# Shaping a nanobody against a MarR-type protein from Vagococcus

The target is an HTH MarR-type domain-containing protein from Vagococcus: MMTGRQVNQVFYQVKILEQQIAKIFEERVGISLSRYKLLLILQEKGPCLHSTLKEEMQIDQGAITRHLKVLENEGHVLRQRNPKNNREVFVELTNTAKNKLIACEHKHQQFEALLGTYVDETDLTNLSGLLESLTSALKAIEEK

The starting nanobody is: EVQLVESGGGLVQAGGSLRLSCVASGINIAGRQLAWYRQPPGNERDWVATIIYDVPFYADSVKGRFTVSRDNAKNTLYLQMNSLEPEDTATYYCWDQLAKIWGQGTLVTVSS

Co-folded model of the target and the binder:
């Protein structure tokens, strides 16, 4: 049976790990994990509505707006309003962002190789499955 | 239920043209985000074009040669492909972002 101590330990471990990932990923790759994912979505899907990016990122409206503002200020995305609906904003990569992604992908591959000297691919796959199970359980509890 | 059915693929010589169709049922395509992807033999699926409302977007490799459009009355998404090159050979799929569904695909072969 799970104890409250086991649950709290796992939650604390996830919280600390998230902080470590955020710090080291940006140091090694040169962009925050969240903004990197956002650029990858735009590279994979092409230009998207603001609302599509919010859905794909699974974050709130304020968070996606802040990320897009940073990227726009850095010259990595362009925002265009739909001429037929002023509230609809299209987001697309700039050429600067495409070049940034190439550099980040190289650094990300180097980081993956380094991480691989400490952690097996099998262990990461198992961890991912366990995290997915925990996420699903928490969503189920939240809906009660 | 919701279905997307692609058609219009076939064999064509380089420099030729084809028009692909994607007929939707179970949904109304008006105003939806719809896309074309292609999967070259032995490779991953690549984005080709997207239409959001009436605003089209294209991958760099197809700009100026391909045109995406929709006919709301026929509930159909189109991809007009001109100046076809052998590198355009692929299975072409339509995608509905909201329903998260793919069509079955239609094969386009461009011979040199």
């Amino acid at each position: 049976m799970m104890t409250g101590r086991q649950v709290n330990q796992v939650f604390y471990q996830v919280k600390i790990l998230e902080q470590q990932i955020a710090k080291i990923f940006e140091e090694r790759v040169g962009i925050s994990l969240s903004r990197y994912k956002l650029l990858l979505i735009l590279q994979e899907k092409g230009p998207c509505l603001h609302s599509t990016l919010k859905e794909e990122m699974q974050i709130d409206q304020g968070a996606i707006t802040r990320h897009l503002k940073v990227l726009e200020n850095e010259g990595h995305v362009l925002r265009q309003r739909n001429p037929k609906n002023n509230r609809e904003v299209f987001v697309e990569l700039t050429n600067t962002a495409k070049n940034k992604l190439i550099a980040c992908e190289h650094k990300h591959q180097q980081f993956e190789a380094l991480l691989g000297t400490y952690v097996d691919e099998t262990d990461l796959t198992n961890l991912s499955g366990l995290l997915e199970s925990l996420t699903s359980a928490l969503k189920a509890i939240e809906e009660k | 239920e919701v279905q997307l059915v692609e058609s219009g693929g076939g064999l064509v010589q380089a420099g030729g043209s084809l028009r692909l169709s994607c007929v939707a049922s179970g949904i109304n395509i008006a105003g939806r985000q719809l896309a074309w992807y292609r999967q070259p033999p032995g490779n991953e699926r690549d984005w080709v074009a997207t239409i959001i409302y009436d605003v089209p977007f294209y991958a760099d490799s197809v700009k100026g040669r391909f045109t995406v459009s929709r006919d709301n009355a026929k509930n159909t998404l189109y991809l007009q492909m001109n100046s076809l090159e052998p590198e355009d050979t692929a299975t072409y799929y339509c995608w509905d972002q909201l329903a998260k569904i793919w069509g079955q695909g239609t094969l386009v072969t461009v011979s040199s």

The site includes the target's helical Glu44, Lys45, Ser51, Thr52, Glu55, Glu56 and Lys98, strand residues Phe90 and Glu92, and loop residues Gly46 to Leu49, Asn82 to Lys84, and Glu88. Numbering is sequential along each chain and follows no antibody scheme.

All structures and binding effects here are computed, not measured. Each design is compared with the template, the best sequence so far, and the first template has no reliable pose. Swaps are always in the nanobody, and the residues they touch are the target's.

1. Q: What does I52L/Y53G/F57L do in CDR2, where no contacts can yet be assigned? A: It gives a poorer predicted binder. The pose remains unresolved, so contacts cannot explain the drop.

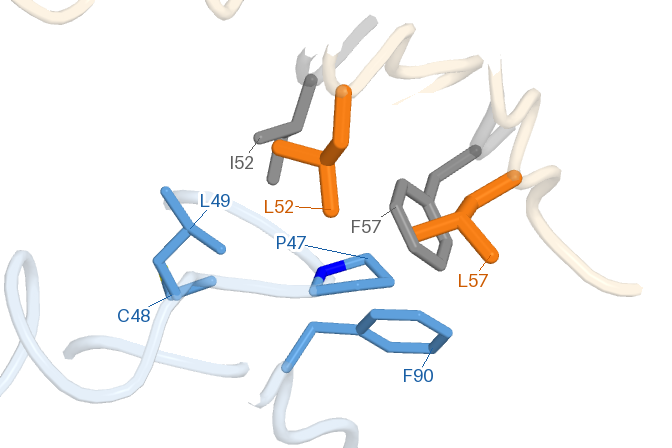
I52L and F57L near target Pro47, Cys48, Leu49 and Phe90, with old side chains gray, new ones orange and target residues blue. Each close-up shows one of several predicted models, with close polar atoms joined by dashes; the text follows the consensus of the predictions, so the two can differ.

2. Q: What about I52L alone, from the same start? A: This is a far better predicted binder and becomes the template. A pose emerges, with Leu52 against the target's Cys48 and Phe90. Leucine branches farther from the backbone than isoleucine, which may suit this hydrophobic patch. The previous design also had Leu52, so Y53G, F57L or both apparently cancelled its benefit.

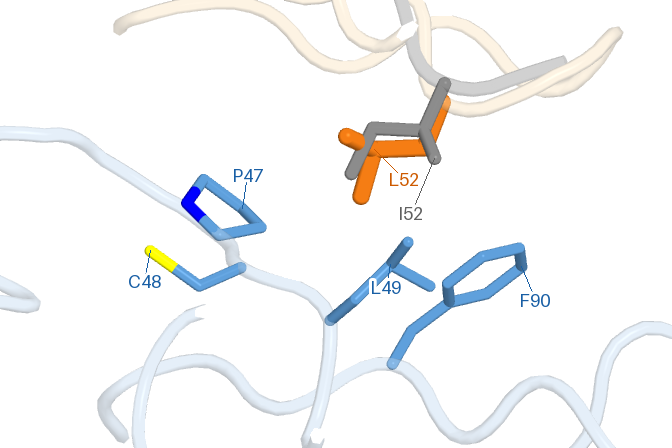
I52L near target Pro47, Cys48, Leu49 and Phe90.

3. Q: Leu52 rests on Cys48 and Phe90, Asp54 forms a salt bridge with Lys84, and Phe57 lies against Pro47 and Phe90. How does L52G/D54S/F57Y fare? A: Expect a much weaker binder, with no dependable pose. Glycine removes a hydrophobic side chain, serine a charge, and tyrosine adds a hydroxyl. Any of these could contribute.

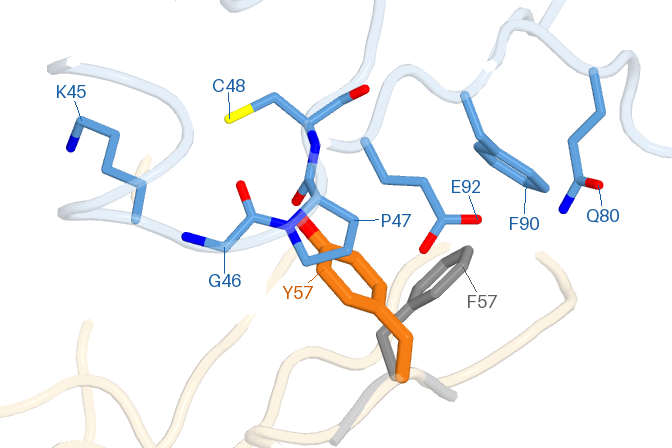
F57Y overlaid on the template's pose, near target Pro47, Phe90 and Glu92.

4. Q: Thr50 grazes Lys45 and Pro47, and Asp54 pairs with Lys84. In CDR3, Gln97 hydrogen-bonds to Lys45 and Glu56 and leans on target Thr52. What follows from T50I/D54L/Q97W? A: The result is a far poorer predicted binder that cannot be placed reliably. Trading polar groups for hydrophobic bulk probably suits these charged partners badly.

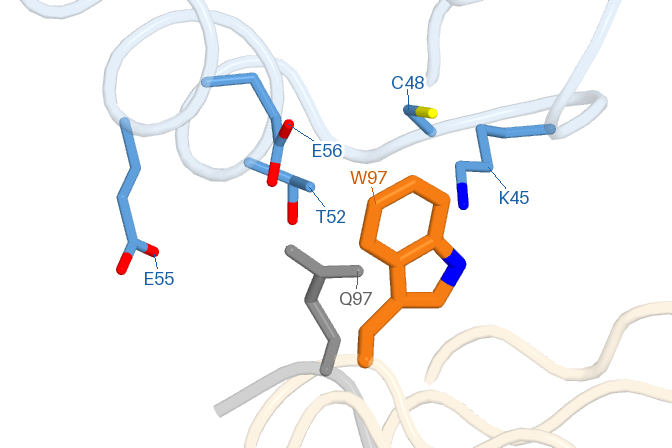
Q97W near target Lys45, Thr52, Glu55 and Glu56.

5. Q: Tyr53 packs against Leu49 and Glu88 and hydrogen-bonds to the latter, while Asp54 pairs with Lys84. What does Y53E/D54Y do? A: It is expected to be a much weaker binder, and its pose is uncertain. Moving the acid along the loop may bring it near the target's like-charged Glu88 while leaving Lys84 unpaired.

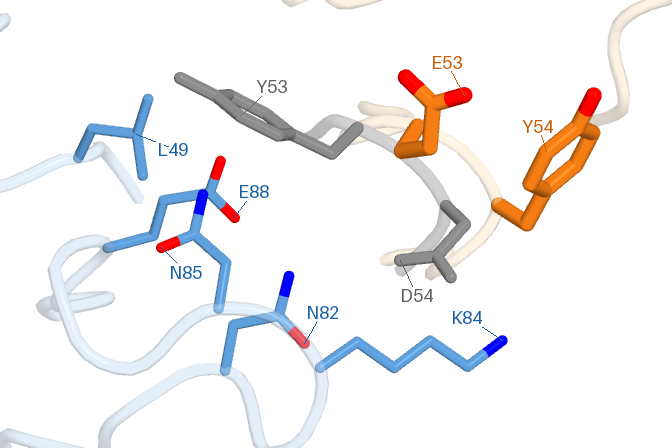
Y53E and D54Y overlaid on the template's pose, near target Leu49, Lys84 and Glu88.

6. Q: How does T50L/D54Q compare, given Thr50's light touch on Lys45 and Pro47 and Asp54's salt bridge to Lys84? A: It is a much poorer predicted binder. Leu50 meets Gly46, but neutral Gln54 only brushes Lys84, and the nanobody's framework Trp47 loses its hydrogen bond to the Lys45 backbone. The new packing seems a poor trade for those polar links.

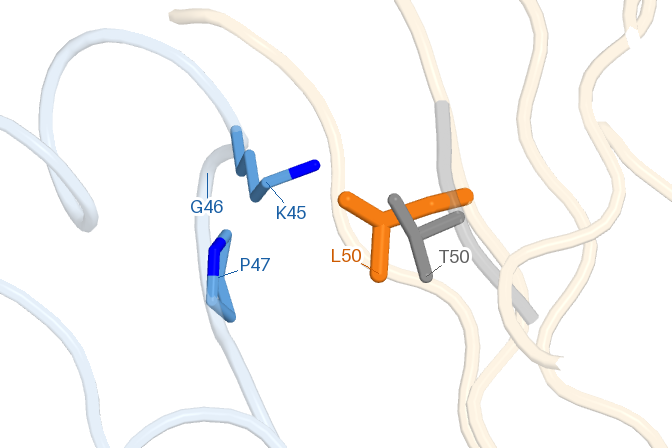
T50L near target Lys45, Gly46 and Pro47.

7. Q: Neither Asn28 in CDR1 nor Leu98 in CDR3 touches the target consistently. What happens with N28T/L98D? A: The pair makes a better predicted binder, and both swaps enter the template. Neither new residue makes steady contact, so the interface does not explain the gain.

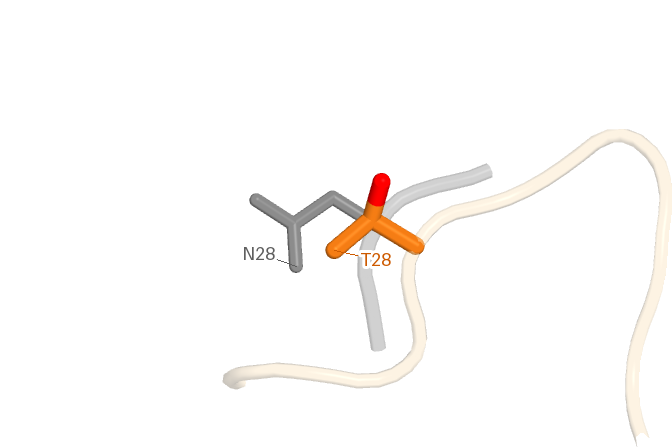
N28T, with no target residue close enough to draw.

8. Q: Thr50 skims Lys45 and Pro47, and Phe57 covers Pro47 and Phe90. What comes of T50D/F57V? A: A far weaker binder is expected, with no settled pose. Valine may be too short to replace the ring, and aspartate may be costly to bury.

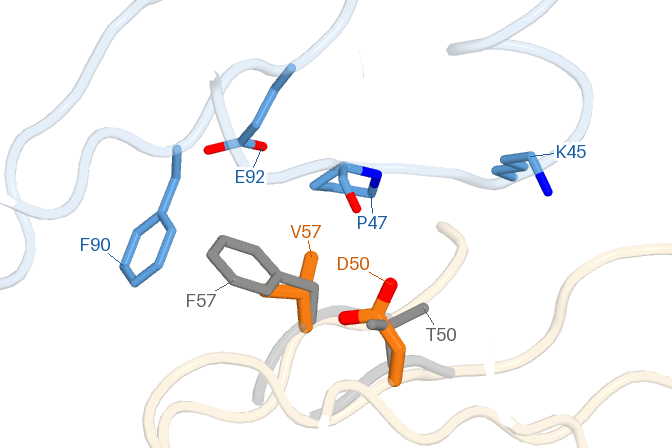
T50D and F57V overlaid on the template's pose, near target Lys45, Pro47, Phe90 and Glu92.

9. Q: In this template, Asp54 only brushes Lys84, and Val55 sits against Phe90. What is the effect of D54N/V55L? A: This is a far poorer predicted binder, lacking a trustworthy pose. Both swaps look conservative, but the charge may matter even at a distance, or leucine may fit badly.

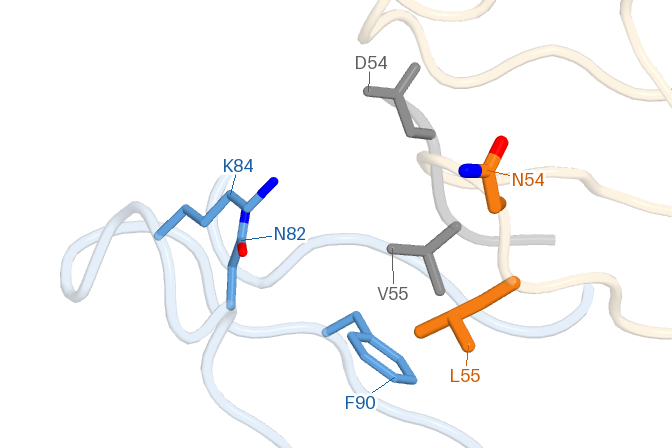
D54N and V55L near target Asn82, Lys84 and Phe90.

10. Q: Phe57 contacts Pro47 and Phe90, while Gln97 bonds to Lys45 and Glu56 and touches target Thr52. How does F57K/Q97E do? A: It is expected to be a much weaker binder and has no clear pose. Lysine puts charge on a nonpolar patch. Glutamate lacks glutamine's hydrogen-bond donor and could repel Glu56.

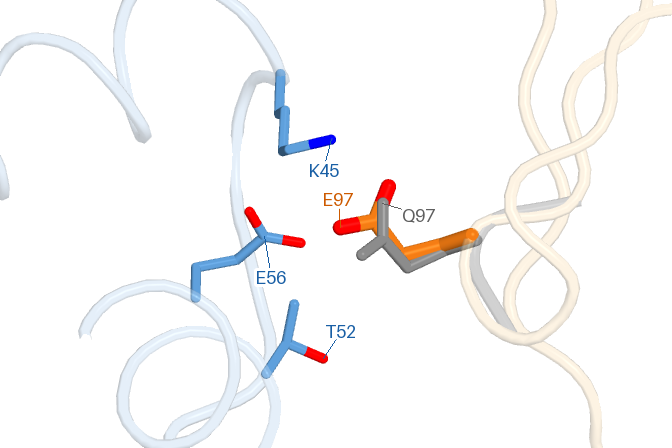
Q97E overlaid on the template's pose, near target Lys45, Thr52 and Glu56.

11. Q: Leu34 in CDR1 has no steady target contact. What does L34N do? A: It is about as good a predicted binder as the template, which stays. Asn34 makes no lasting contact either, consistent with the lack of change.

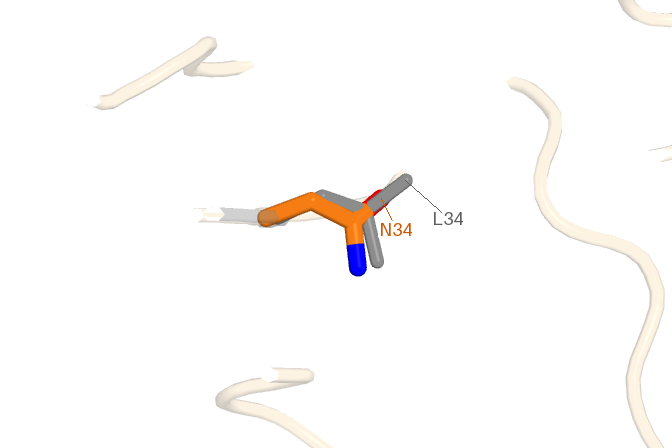
L34N, with no target residue close enough to draw.

12. Q: Gln33 touches Leu49 and hydrogen-bonds to target Thr52, Tyr53 lies on Leu49 and Glu88, and Trp95 grazes Lys45. What about Q33Y/Y53K/W95T? A: The design is a much poorer predicted binder. Tyr33 bonds to the backbone of Lys45 and Pro47, and the nanobody's Tyr37 to that of Lys45. Lys53 touches Leu49 and Phe90 and forms a salt bridge with Glu88. However, Thr95 makes no steady contact, the nanobody's Trp47 and Gln97 lose their bonds to Lys45, and Gln97 leaves target Thr52. The new links apparently cannot replace the old arrangement.

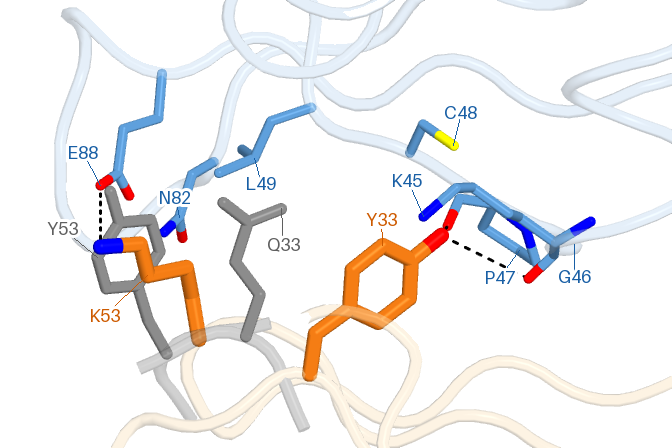
Q33Y and Y53K near target Lys45, Pro47, Leu49 and Glu88.

13. Q: Phe57 rests on Pro47 and Phe90, Trp95 skims Lys45, and Gln97 engages Lys45, Glu56 and target Thr52. Where does F57K/W95E/Q97D lead? A: To a far poorer predicted binder with an unresolved pose. Acids near Lys45 might seem attractive, but Glu56 is nearby too, and losing the aromatic rings probably costs packing.

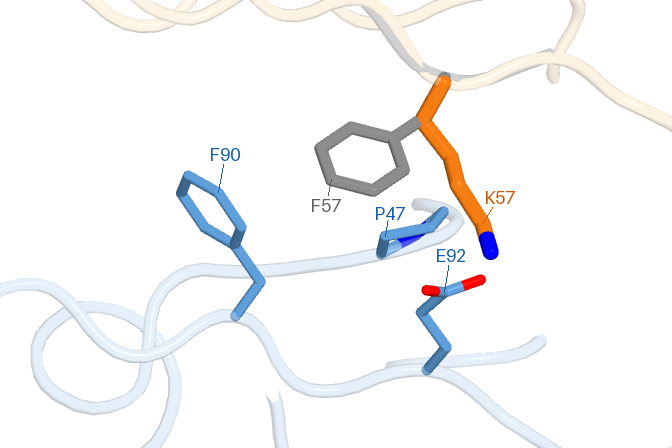
F57K overlaid on the template's pose, near target Pro47, Phe90 and Glu92.

14. Q: Leu34 has no steady partner, and Val55 touches Phe90. How does L34N/V55H compare? A: It is expected to be neither stronger nor weaker, so the template stands. Asn34 stays off the target, while His55 keeps the Phe90 contact, suggesting that a small ring can substitute for valine.

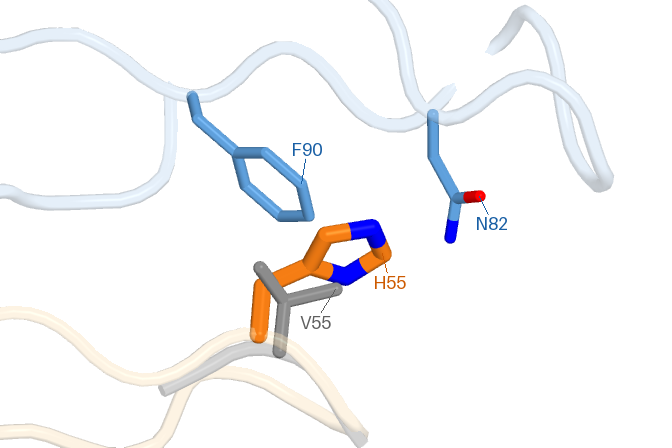
V55H near target Asn82 and Phe90.

15. Q: Ala30 in CDR1, like Leu34, lacks steady contact, while Val55 meets Phe90. What does A30S/L34N/V55H give? A: A stronger binder is expected, and all three swaps join the template. Ser30 and Asn34 stay off the target, but His55 now reaches Pro83 as well as Phe90. The nanobody's Arg32 gains packing on Leu49 and a hydrogen bond to Ser51, and its Gln33 meets Cys48. Only A30S separates this design from the previous one, so serine seems to help in this background, perhaps by repositioning CDR1.

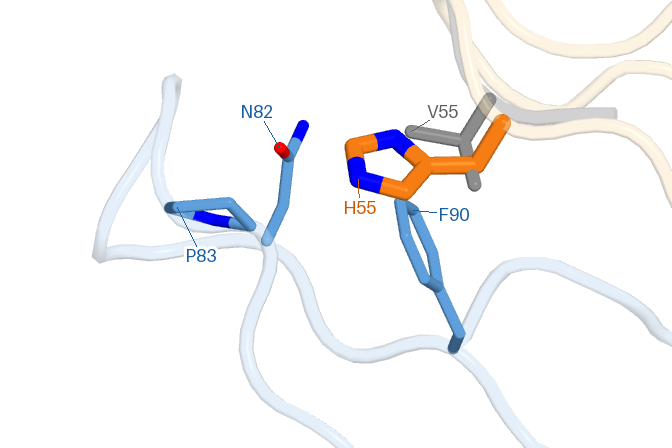
V55H near target Asn82, Pro83 and Phe90.

16. Q: Arg32 lies along Leu49 and bonds to Ser51, and Asp54 again forms a salt bridge with Lys84. What happens with R32Y/D54E? A: This is a far poorer predicted binder, with no reliable placement. Tyrosine may miss arginine's flexible reach, or glutamate may be too long despite keeping the charge.

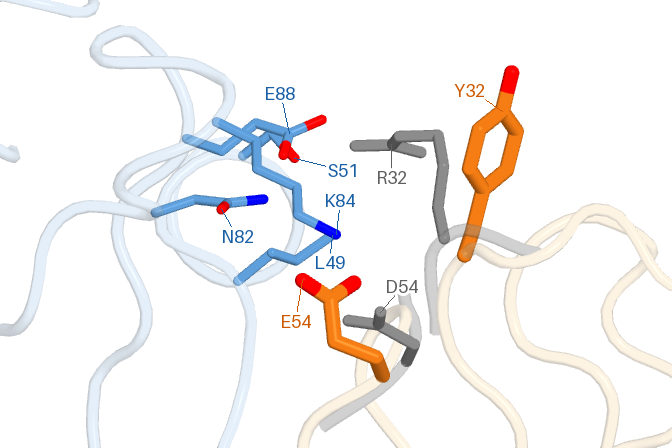
R32Y and D54E near target Leu49, Ser51 and Lys84.

17. Q: Leu52 nestles among Pro47, Cys48, Leu49 and Phe90. What does L52F do? A: Expect a much weaker binder, without a well-defined pose. This lone swap suggests that the ring is too bulky. Since isoleucine also did poorly, shape seems to matter as well as hydrophobicity.

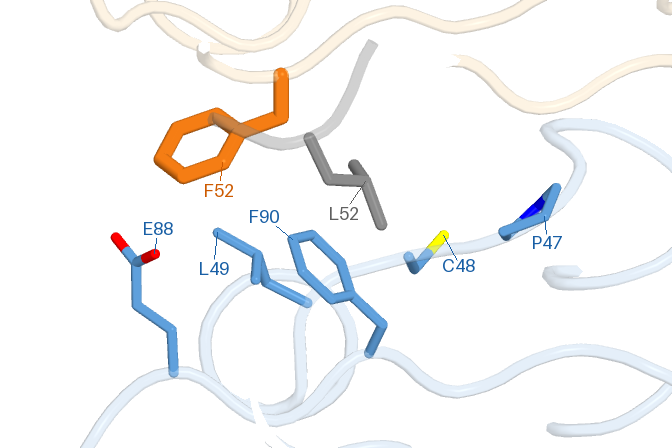
L52F near target Pro47, Cys48, Leu49, Glu88 and Phe90.

The best overall is design 15, carrying N28T/A30S/L34N/I52L/V55H/L98D. It is a far better predicted binder than the start, though its modelled interface is only moderately certain.

The final sequence is: EVQLVESGGGLVQAGGSLRLSCVASGITISGRQNAWYRQPPGNERDWVATILYDHPFYADSVKGRFTVSRDNAKNTLYLQMNSLEPEDTATYYCWDQDAKIWGQGTLVTVSS

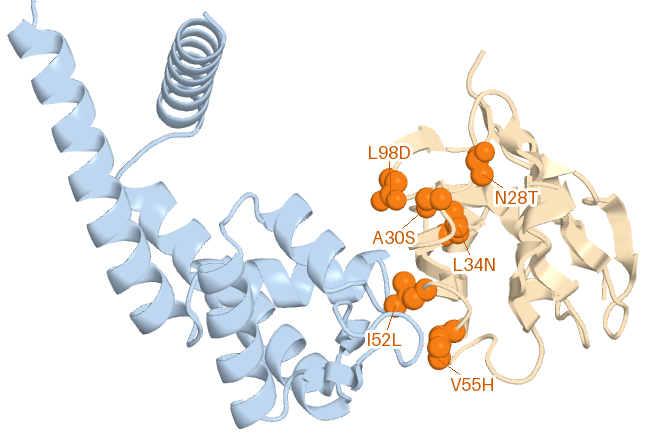
The final complex, with the target pale blue, the nanobody pale orange and side chains that differ from the start as orange spheres.

So what does this target want? The predictions favor a hydrophobic center, most clearly leucine at nanobody position 52, against the target's Pro47 to Leu49 and Phe90. The nanobody's Phe57 and His55 also pack on Phe90, where valine served too at position 55. Its Tyr53 covers Leu49 and Glu88.

Around that center, the models favor matched polar groups. The nanobody's Trp47 and Thr50 bond to the target's Lys45 backbone, Arg32 to Ser51, Gln33 to Thr52 and the Leu49 backbone, and Gln97 to Lys45 and Glu56. Its Asp54, Asp60 and Lys100 form salt bridges with the target's Lys84, Lys98 and Glu56, respectively.

The predictions argue against isoleucine or phenylalanine at nanobody position 52. They also discourage replacing Thr50, Tyr53, Asp54, Phe57 or Gln97, although those changes always came with others, so individual blame is uncertain. Positions without direct contact remain worth exploring, since both later predicted gains involved them.